Substitutions in a nanobody against an Empedobacter T9SS type A sorting domain-containing protein

The starting design was a nanobody (VHH) that used both its CDR loops and its framework to sit against a T9SS type A sorting domain-containing protein from Empedobacter. All structures were predicted, and effects on binding were computed from their interfaces rather than measured.

Target sequence, possibly one domain of the protein: MCTFLITLPDSDLGVSEISKVDFEVYPNPTTDIINIKTKGKLSSSTLYNLNGEVVLKSTDSKINVKNLFKGIYVLRTLIDGKESTKKIIKN

Starting nanobody: EVQLVESGGGLVQAGGSLRLSCAASGSIFGDYDMGWYRQAPGKQRVVVASIYDSGDTFYSNSVKGRFTISRDNAKNTVYLQMNSLKPEDTAVYYCWLLDAELRLYWGQGTQVTVSS

Backbone model:
């Protein structure tokens, strides 16, 4: 049925007391670049379309999204071993 | 939970028009975006149009200028006005809703068939 609900919620981490890893993404909306700013160690980032398909993977804090179709994507990051998600709007 | 019910699909000749509706019911968490994907026989499901909680819209290149997405927030309903339909628009059209917690819901789909 809905593939993104299984992969998106932070509650998949299993405990209500887990602190989310602080990170910022900008600009959002974006046309060309996503910048990921964090004090932690960014190990990977994965960008999904709404079909749940991976459209980009990177270990860089600066991700080129110029060639993506306009729309909504979900960014999933691994920072200090913890997963987090944010909505990305590509204009 | 959110349930999405599409309606308005059917058979239409090329050049004709259809209007799809998708009504959301249940407990929607926060502000939400809605939109449409479509899946042609043997193809992957692809984006058609989106309307964000801000009211901003997006259209794929294949439908831009022919389709118009709109929403009625009082009814939690999104519409897709499809004009100048072509045989390549034949697909199952799926409504989706993305809530403020990034929960993604899909409708069951409605068939649109455009005959030449």
């Amino acid at each position: 049925m809905c593939t993104f609900l299984i992969t998106l919620p932070d509650s998949d981490l299993g405990v209500s007391e887990i602190s989310k890893v602080d990170f910022e993404v900008y600009p959002n909306p974006t046309t060309d670049i996503i910048n990921i700013k964090t004090k932690g160690k960014l190990s990977s980032s994965t960008l999904y379309n709404l079909n749940g398909e991976v459209v980009l993977k990177s270990t860089d804090s600066k991700i080129n999204v110029k060639n993506l179709f306009k729309g909504i994507y979900v960014l999933r990051t691994l920072i200090d071993g913890k997963e987090s998600t944010k909505k990305i709007i590509k204009n | 939970e959110v349930q999405l019910v599409e309606s308005g699909g059917g058979l239409v000749q090329a050049g004709g028009s259809l209007r799809l509706s998708c009504a959301a019911s249940g407990s929607i968490f926060g502000d939400y975006d809605m939109g449409w994907y479509r899946q042609a026989p043997g193809k992957q499901r692809v984006v058609v149009a989106s309307i964000y909680d801000s009211g901003d819209t997006f259209y794929s290149n294949s439908v831009k200028g022919r389709f118009t997405i709109s929403r009625d927030n009082a009814k939690n309903t999104v519409y897709l006005q499809m004009n100048s339909l072509k045989p390549e628009d034949t697909a199952v059209y799926y409504c989706w809703l993305l809530d403020a917690e990034l929960r993604l819901y899909w409708g069951q789909g409605t068939q649109v068939t455009v005959s030449s």

Numbering is sequential along each chain, and residues belong to the nanobody unless marked as the target's. Framework Y37 and W106 joined CDR3 W96 and L104 around target L50, a loop residue. Target I72, in a strand, was covered by D33, Y52, W96 and L98. D33 also formed a salt bridge with target K87, while framework Q44 and R45 hydrogen-bonded to target E53 and N51, respectively. Each mutant was made from the best design so far, called the template.

F58N+Y105F gave a large predicted gain and became the template. In CDR2, F58 had lacked a steady partner, whereas the asparagine amide hydrogen-bonded to target N91 and the backbone of target K90. CDR3 position 105 only grazed the target's N-terminus with either ring, and L104 lost its packing against target F4. The new hydrogen bonds were a plausible cause, though neither substitution was tested alone.

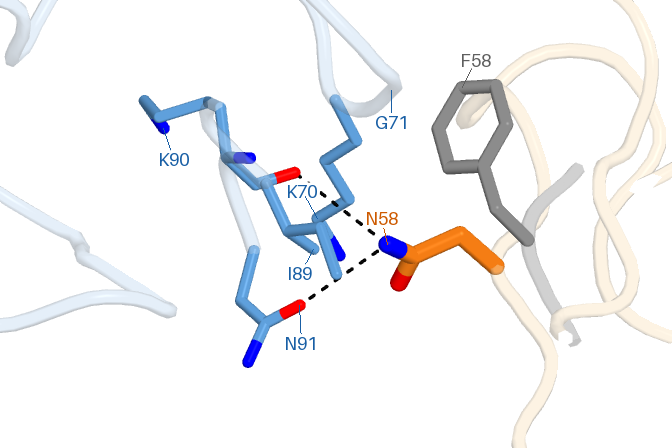
F58N beside target K70, G71, I89, K90 and N91, with the old side chain gray, the new one orange and target residues blue. Each close-up shows one of several predicted models, with close polar atoms joined by dashes; the text goes by what most predictions agree on, which may be fewer bonds.

With Y52V+L104F, the modelled interface deteriorated sharply. Y52 in CDR2 had rested against target I72 and I89, and L104 against target L50. The mutant could not be placed reliably, so one can only infer that valine was too short or phenylalanine fitted poorly.

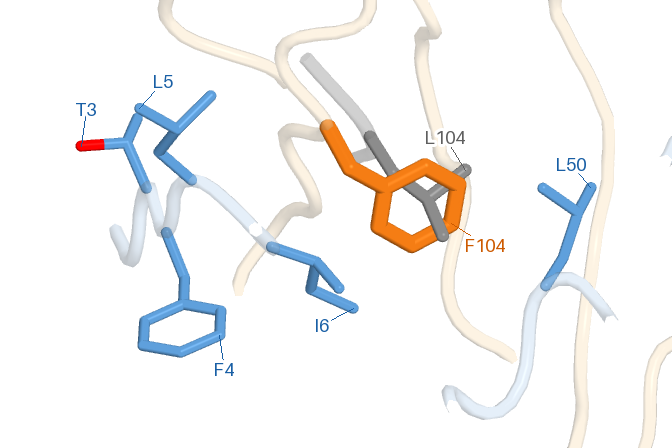
L104F with target T3, F4, L5, I6 and L50.

A100S+F105Y left the modelled interface essentially unchanged, and the template was kept. Neither alanine nor serine at CDR3 position 100 had a steady partner, and the restored tyrosine brushed the target's N-terminus much as phenylalanine had. This suggested that the earlier gain owed more to N58 than to F105.

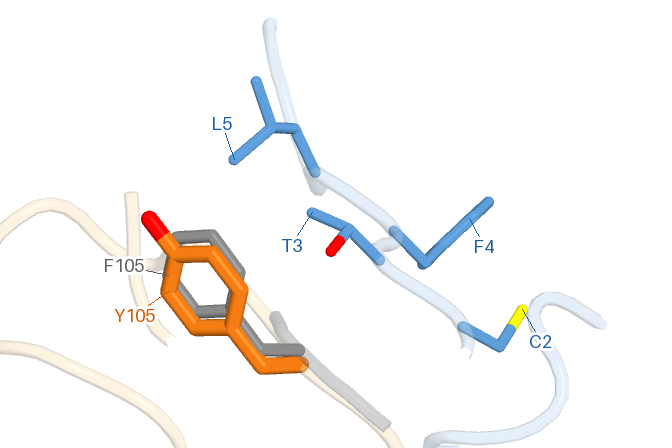
F105Y near target C2, T3, F4 and L5.

Y52F+L98Y brought a large predicted loss. It removed the hydroxyl from the ring lying on target I72 and I89, and enlarged the CDR3 leucine lying on target I72 and K87. Crowding at 98 was plausible, but no dependable pose emerged, and the missing hydroxyl may also have mattered.

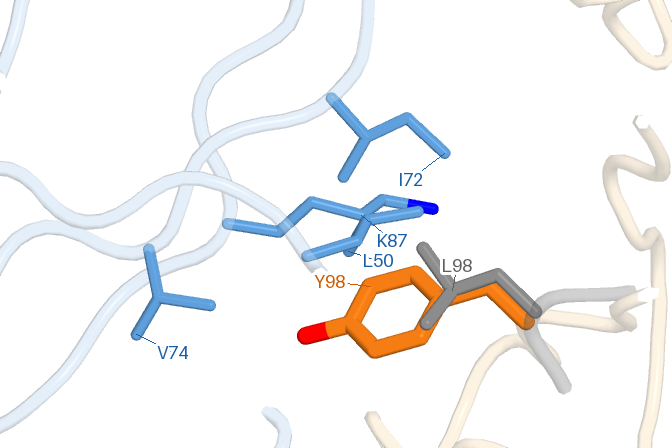
L98Y with target L50, I72, V74 and K87.

For N58Y+F105Y, the predicted loss was large. Y58 leaned on target K70 in place of asparagine's hydrogen bonds to target K90 and N91, while Y105 stayed marginal. Since F105Y had been tolerated before, trading the small amide for a ring at 58 was the likelier cause, even though a potentially repulsive approach of K64 to target K70 disappeared.

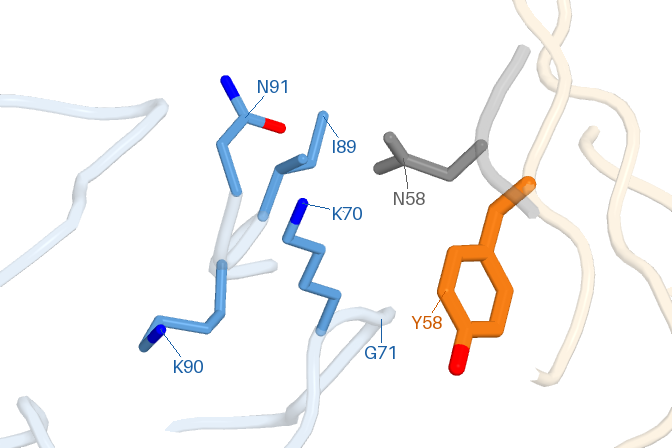
N58Y beside target K70, G71, I89, K90 and N91.

L102S+R103K made the modelled interface deteriorate markedly. In CDR3, L102 had packed against target T85 and K86, whereas serine only skimmed these and nearby residues. K103 found target T7, where arginine had held no steady contact, but that apparently could not make up for losing a nonpolar side chain at 102.

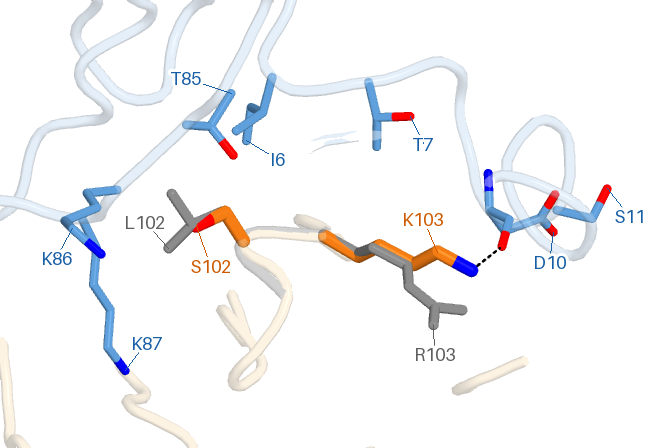
L102S+R103K, with the old binder laid onto the new pose, near target I6, T7, D10, S11, T85, K86 and K87.

D33Y+L104Y produced a large predicted loss. It removed the CDR1 carboxylate that paired with target K87 and put a bulkier, more polar side chain where leucine had met target L50. Either could have disrupted the site, and the mutant's placement was too uncertain to tell.

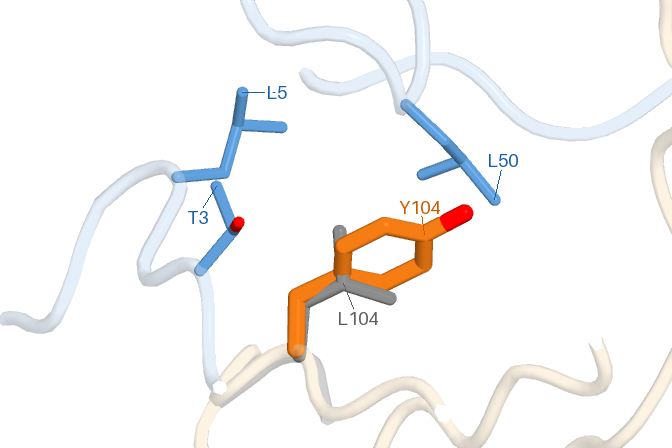
L104Y, laid onto the earlier design's pose, with target T3, L5 and L50.

The modelled interface deteriorated with N58L+R103L. L58 packed against target K70 and G71 but could not make the amide's hydrogen bonds, and L102 slipped off target T85. Meanwhile L103 reached target L5, E1 hydrogen-bonded to target T3, and L104 gained packing and a backbone hydrogen bond with target F4. These additions along the target's N-terminus seemed worth less than what was given up.

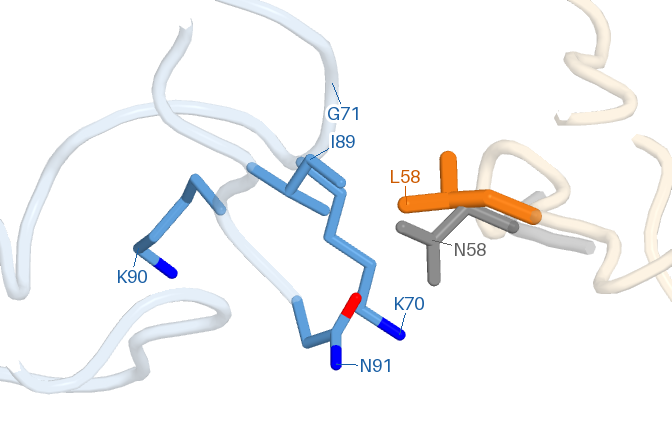
N58L beside target K70, G71, I89, K90 and N91.

L102M+L104Y led to a large predicted loss. The two leucines had covered target T85, K86 and L50, and their replacements yielded no trustworthy pose. Every mutant so far with an aromatic ring at 104 had ended this way, hinting at limited room there, although each carried another substitution.

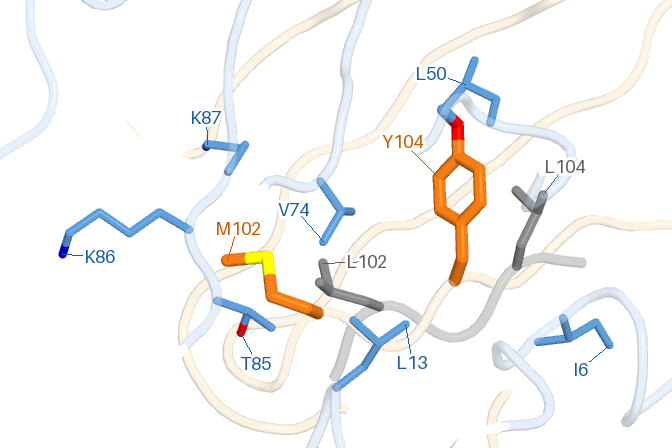
L102M+L104Y with target I6, L13, L50, V74, T85, K86 and K87.

Under D33S+F105L, the modelled interface deteriorated greatly. Serine kept only a faint touch on target I72 and K87, where aspartate had supplied packing and a salt bridge. L105 had no steady partner, and Y37 lost its packing on target N51. D53 took up a salt bridge with target K87, which suggested that pairing this lysine from another position was not enough.

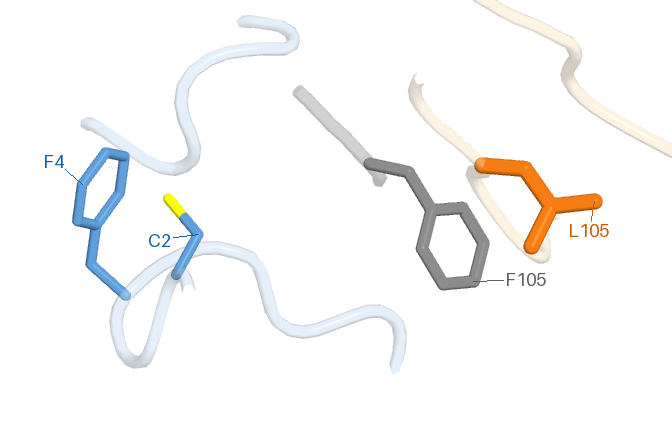
F105L near target C2 and F4.

D33T+Y59L resulted in a large predicted loss. Y59 in CDR2 had only brushed target K70, whereas D33 had engaged target I72 and K87. Removing the charge at 33 therefore looked the more damaging step, though there was no reliable pose to confirm it.

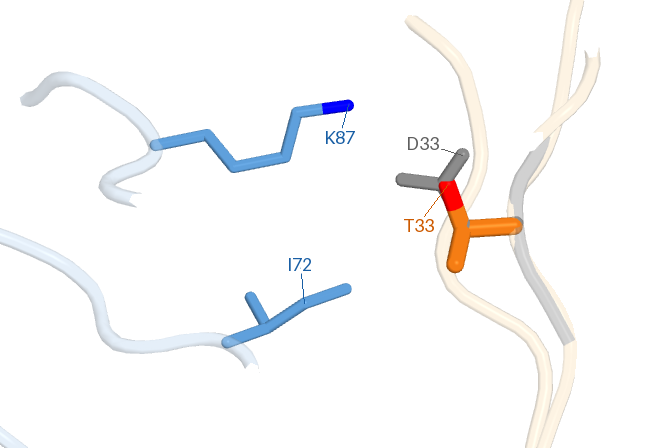
D33T, laid onto the earlier design's pose, with target I72 and K87.

With S50D+L102A, the modelled interface improved, and this mutant became the template. A102 packed against target V74 instead of target T85 and K86, while L98 gained packing on target V74 and a backbone hydrogen bond to target K87. A small nonpolar residue may have let CDR3 settle closer to these strands.

In CDR2, D50 only grazed target G71 and I72. N58 exchanged its earlier hydrogen bonds for one to the backbone of target K70, and K64 no longer lay near that like-charged lysine. The gain could not be assigned to either substitution alone.

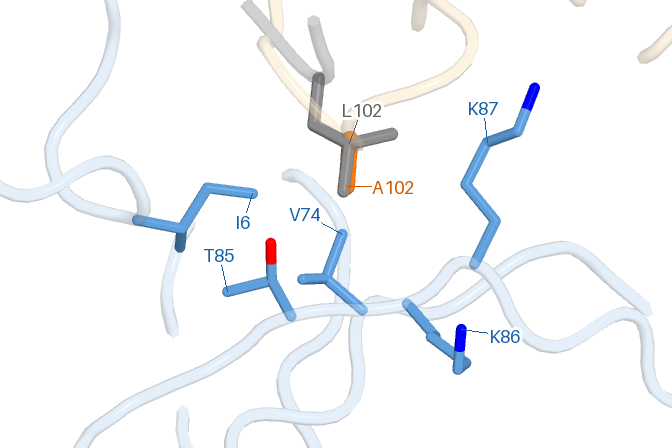
L102A with target I6, V74, T85, K86 and K87.

Y52W+R103L caused a large predicted loss. Tryptophan kept target I72 and I89 and added target K70, but L103 lost the packing that arginine made on target T7 in this template. L98 also lost target I72 and its backbone hydrogen bond to target K87, and E101 its salt bridge with target K20. The larger ring or the missing arginine may have unseated CDR3.

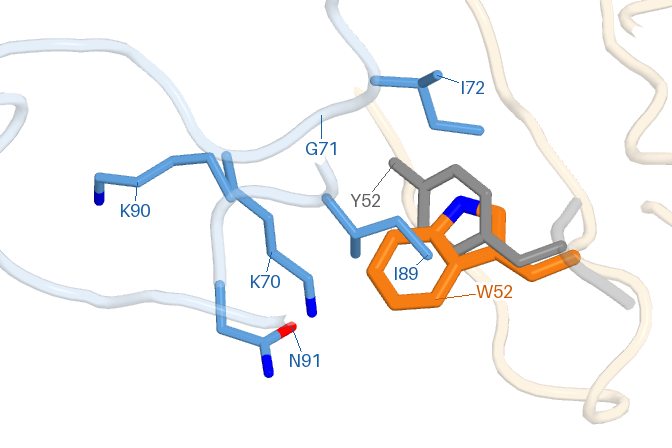
Y52W with target K70, G71, I72, I89, K90 and N91.

After W96V+L104V, the modelled interface deteriorated steeply. W96 had spanned target L50 and I72, but valine reached only the leucine. L104 had packed against target F4, I6 and L50, while V104 made just glancing contacts. L98 picked up target L50 at the expense of target V74 and its backbone hydrogen bond. The valines were probably too short to fill this hydrophobic centre.

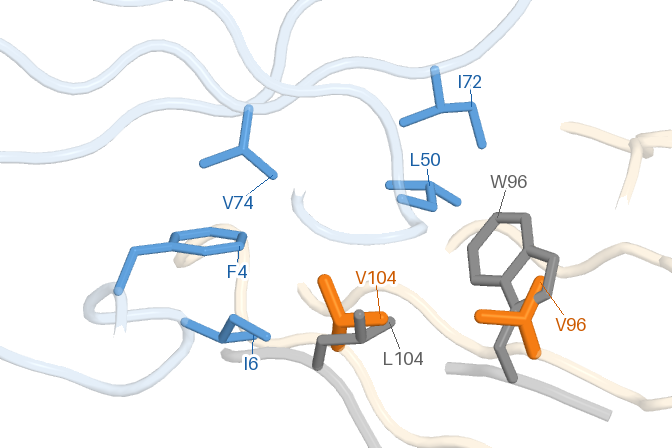
W96V+L104V with target F4, I6, L50, I72 and V74.

D33P+L104E gave a large predicted loss. Proline removed the charge facing target K87, and glutamate introduced one where leucine had lain among target F4, I6 and L50. Both were chemically unpromising, but the mutant had no credible pose from which to read new contacts.

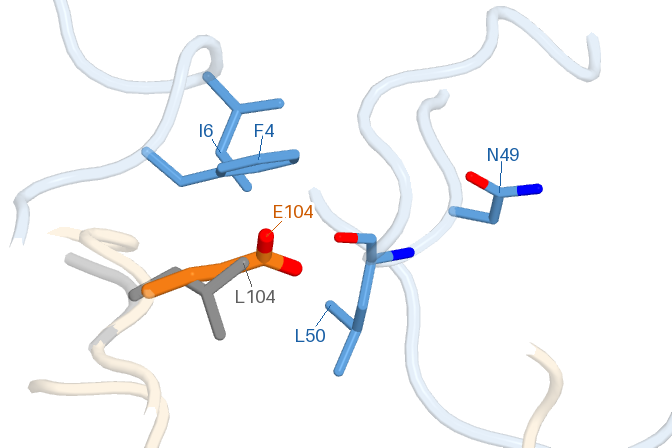
L104E, laid onto the earlier design's pose, with target F4, I6, N49 and L50.

D56S+E101S was predicted to be about neutral and was not carried forward. CDR2 position 56 had no steady contact before or after. S101 gave up the salt bridge with target K20 but kept the backbone hydrogen bond to target T85, so that charge pair appeared dispensable.

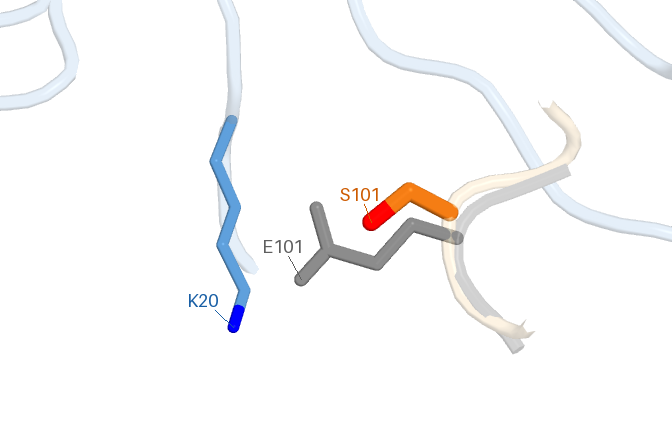
E101S near target K20.

D50S+N58A made the modelled interface deteriorate severely. Alanine lost asparagine's packing and hydrogen bond with target K70, and serine lost aspartate's light touch on target G71 and I72. This fitted the earlier losses on replacing N58, although the reversion at 50 may have contributed.

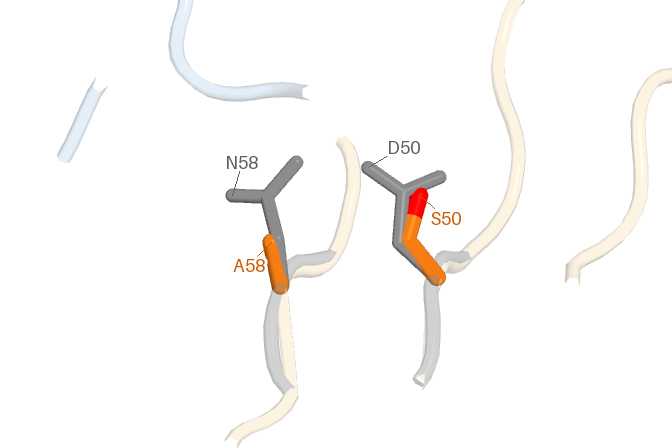
D50S+N58A, with the old binder laid onto the new pose and no target residue close enough to draw.

For D31L+L104H, the outcome was a large predicted loss. In CDR1, L31 lost aspartate's slight contact with target K87. Histidine kept target F4 and L50 but not target I6. The backbone hydrogen bonds from L98 and D99 to target K87 vanished, as did the E101 salt bridge. A polar ring probably suited the nonpolar patch poorly, though removing an acid near the lysine could also have counted.

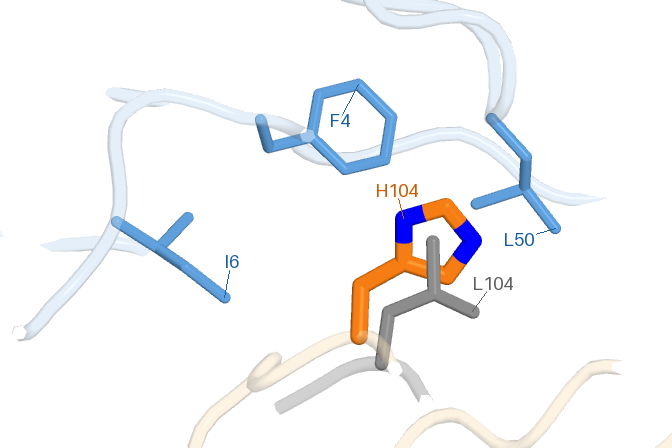
L104H with target F4, I6 and L50.

A102L+F105Y brought a predicted loss. The pose shifted as leucine returned to target T85 and K86. L98 lost target V74, and both L98 and D99 lost their backbone hydrogen bonds to target K87. Position 105 had no steady contact with either ring, so the result supported the idea that alanine allowed CDR3 a closer fit.

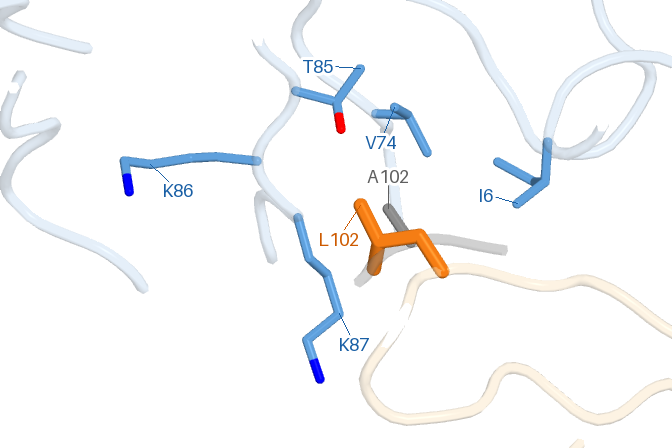
A102L with target I6, V74, T85, K86 and K87.

The best design overall was S50D+F58N+L102A+Y105F, a large predicted gain over the start, with a confidently modelled interface.

Its sequence: EVQLVESGGGLVQAGGSLRLSCAASGSIFGDYDMGWYRQAPGKQRVVVADIYDSGDTNYSNSVKGRFTISRDNAKNTVYLQMNSLKPEDTAVYYCWLLDAEARLFWGQGTQVTVSS

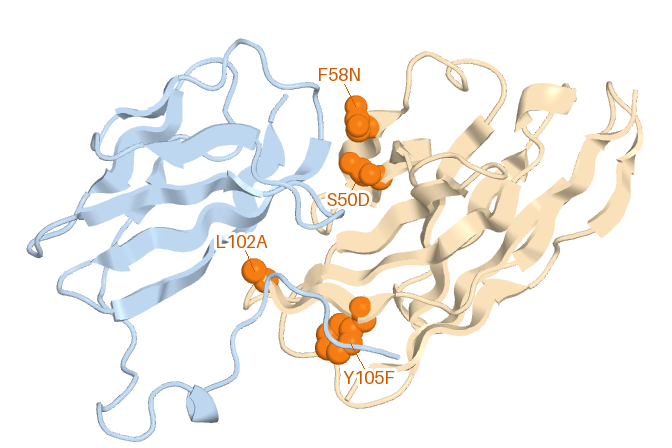
The whole final complex, with the target pale blue, the binder pale orange and side chains that differ from the start as orange spheres.

The predictions favored a well-fitted hydrophobic cover over target L50, I72 and V74, supplied by Y37, Y52, W96, L98, L104 and W106. Leucine was preferred at 104, where mutants with shorter, aromatic or charged residues all fared much worse. Mutants that replaced Y52, shrank W96 or enlarged L98 did too. Because substitutions came in pairs, these individual preferences remained inferences.

Around that centre, the models favored aspartate at 33 for target K87, a small hydrogen-bonding amide at 58, and alanine at 102, which accompanied CDR3 backbone bonding to the target's strand. Q44 and R45 kept their hydrogen bonds in the best design but were never varied, and the contribution of D50 stayed unresolved. Serine at 56, 100 or 101 and tyrosine at 105 appeared tolerated. The predictions argued against neutralizing D33, making position 58 hydrophobic or aromatic, and giving up central packing for extra contacts at the rim.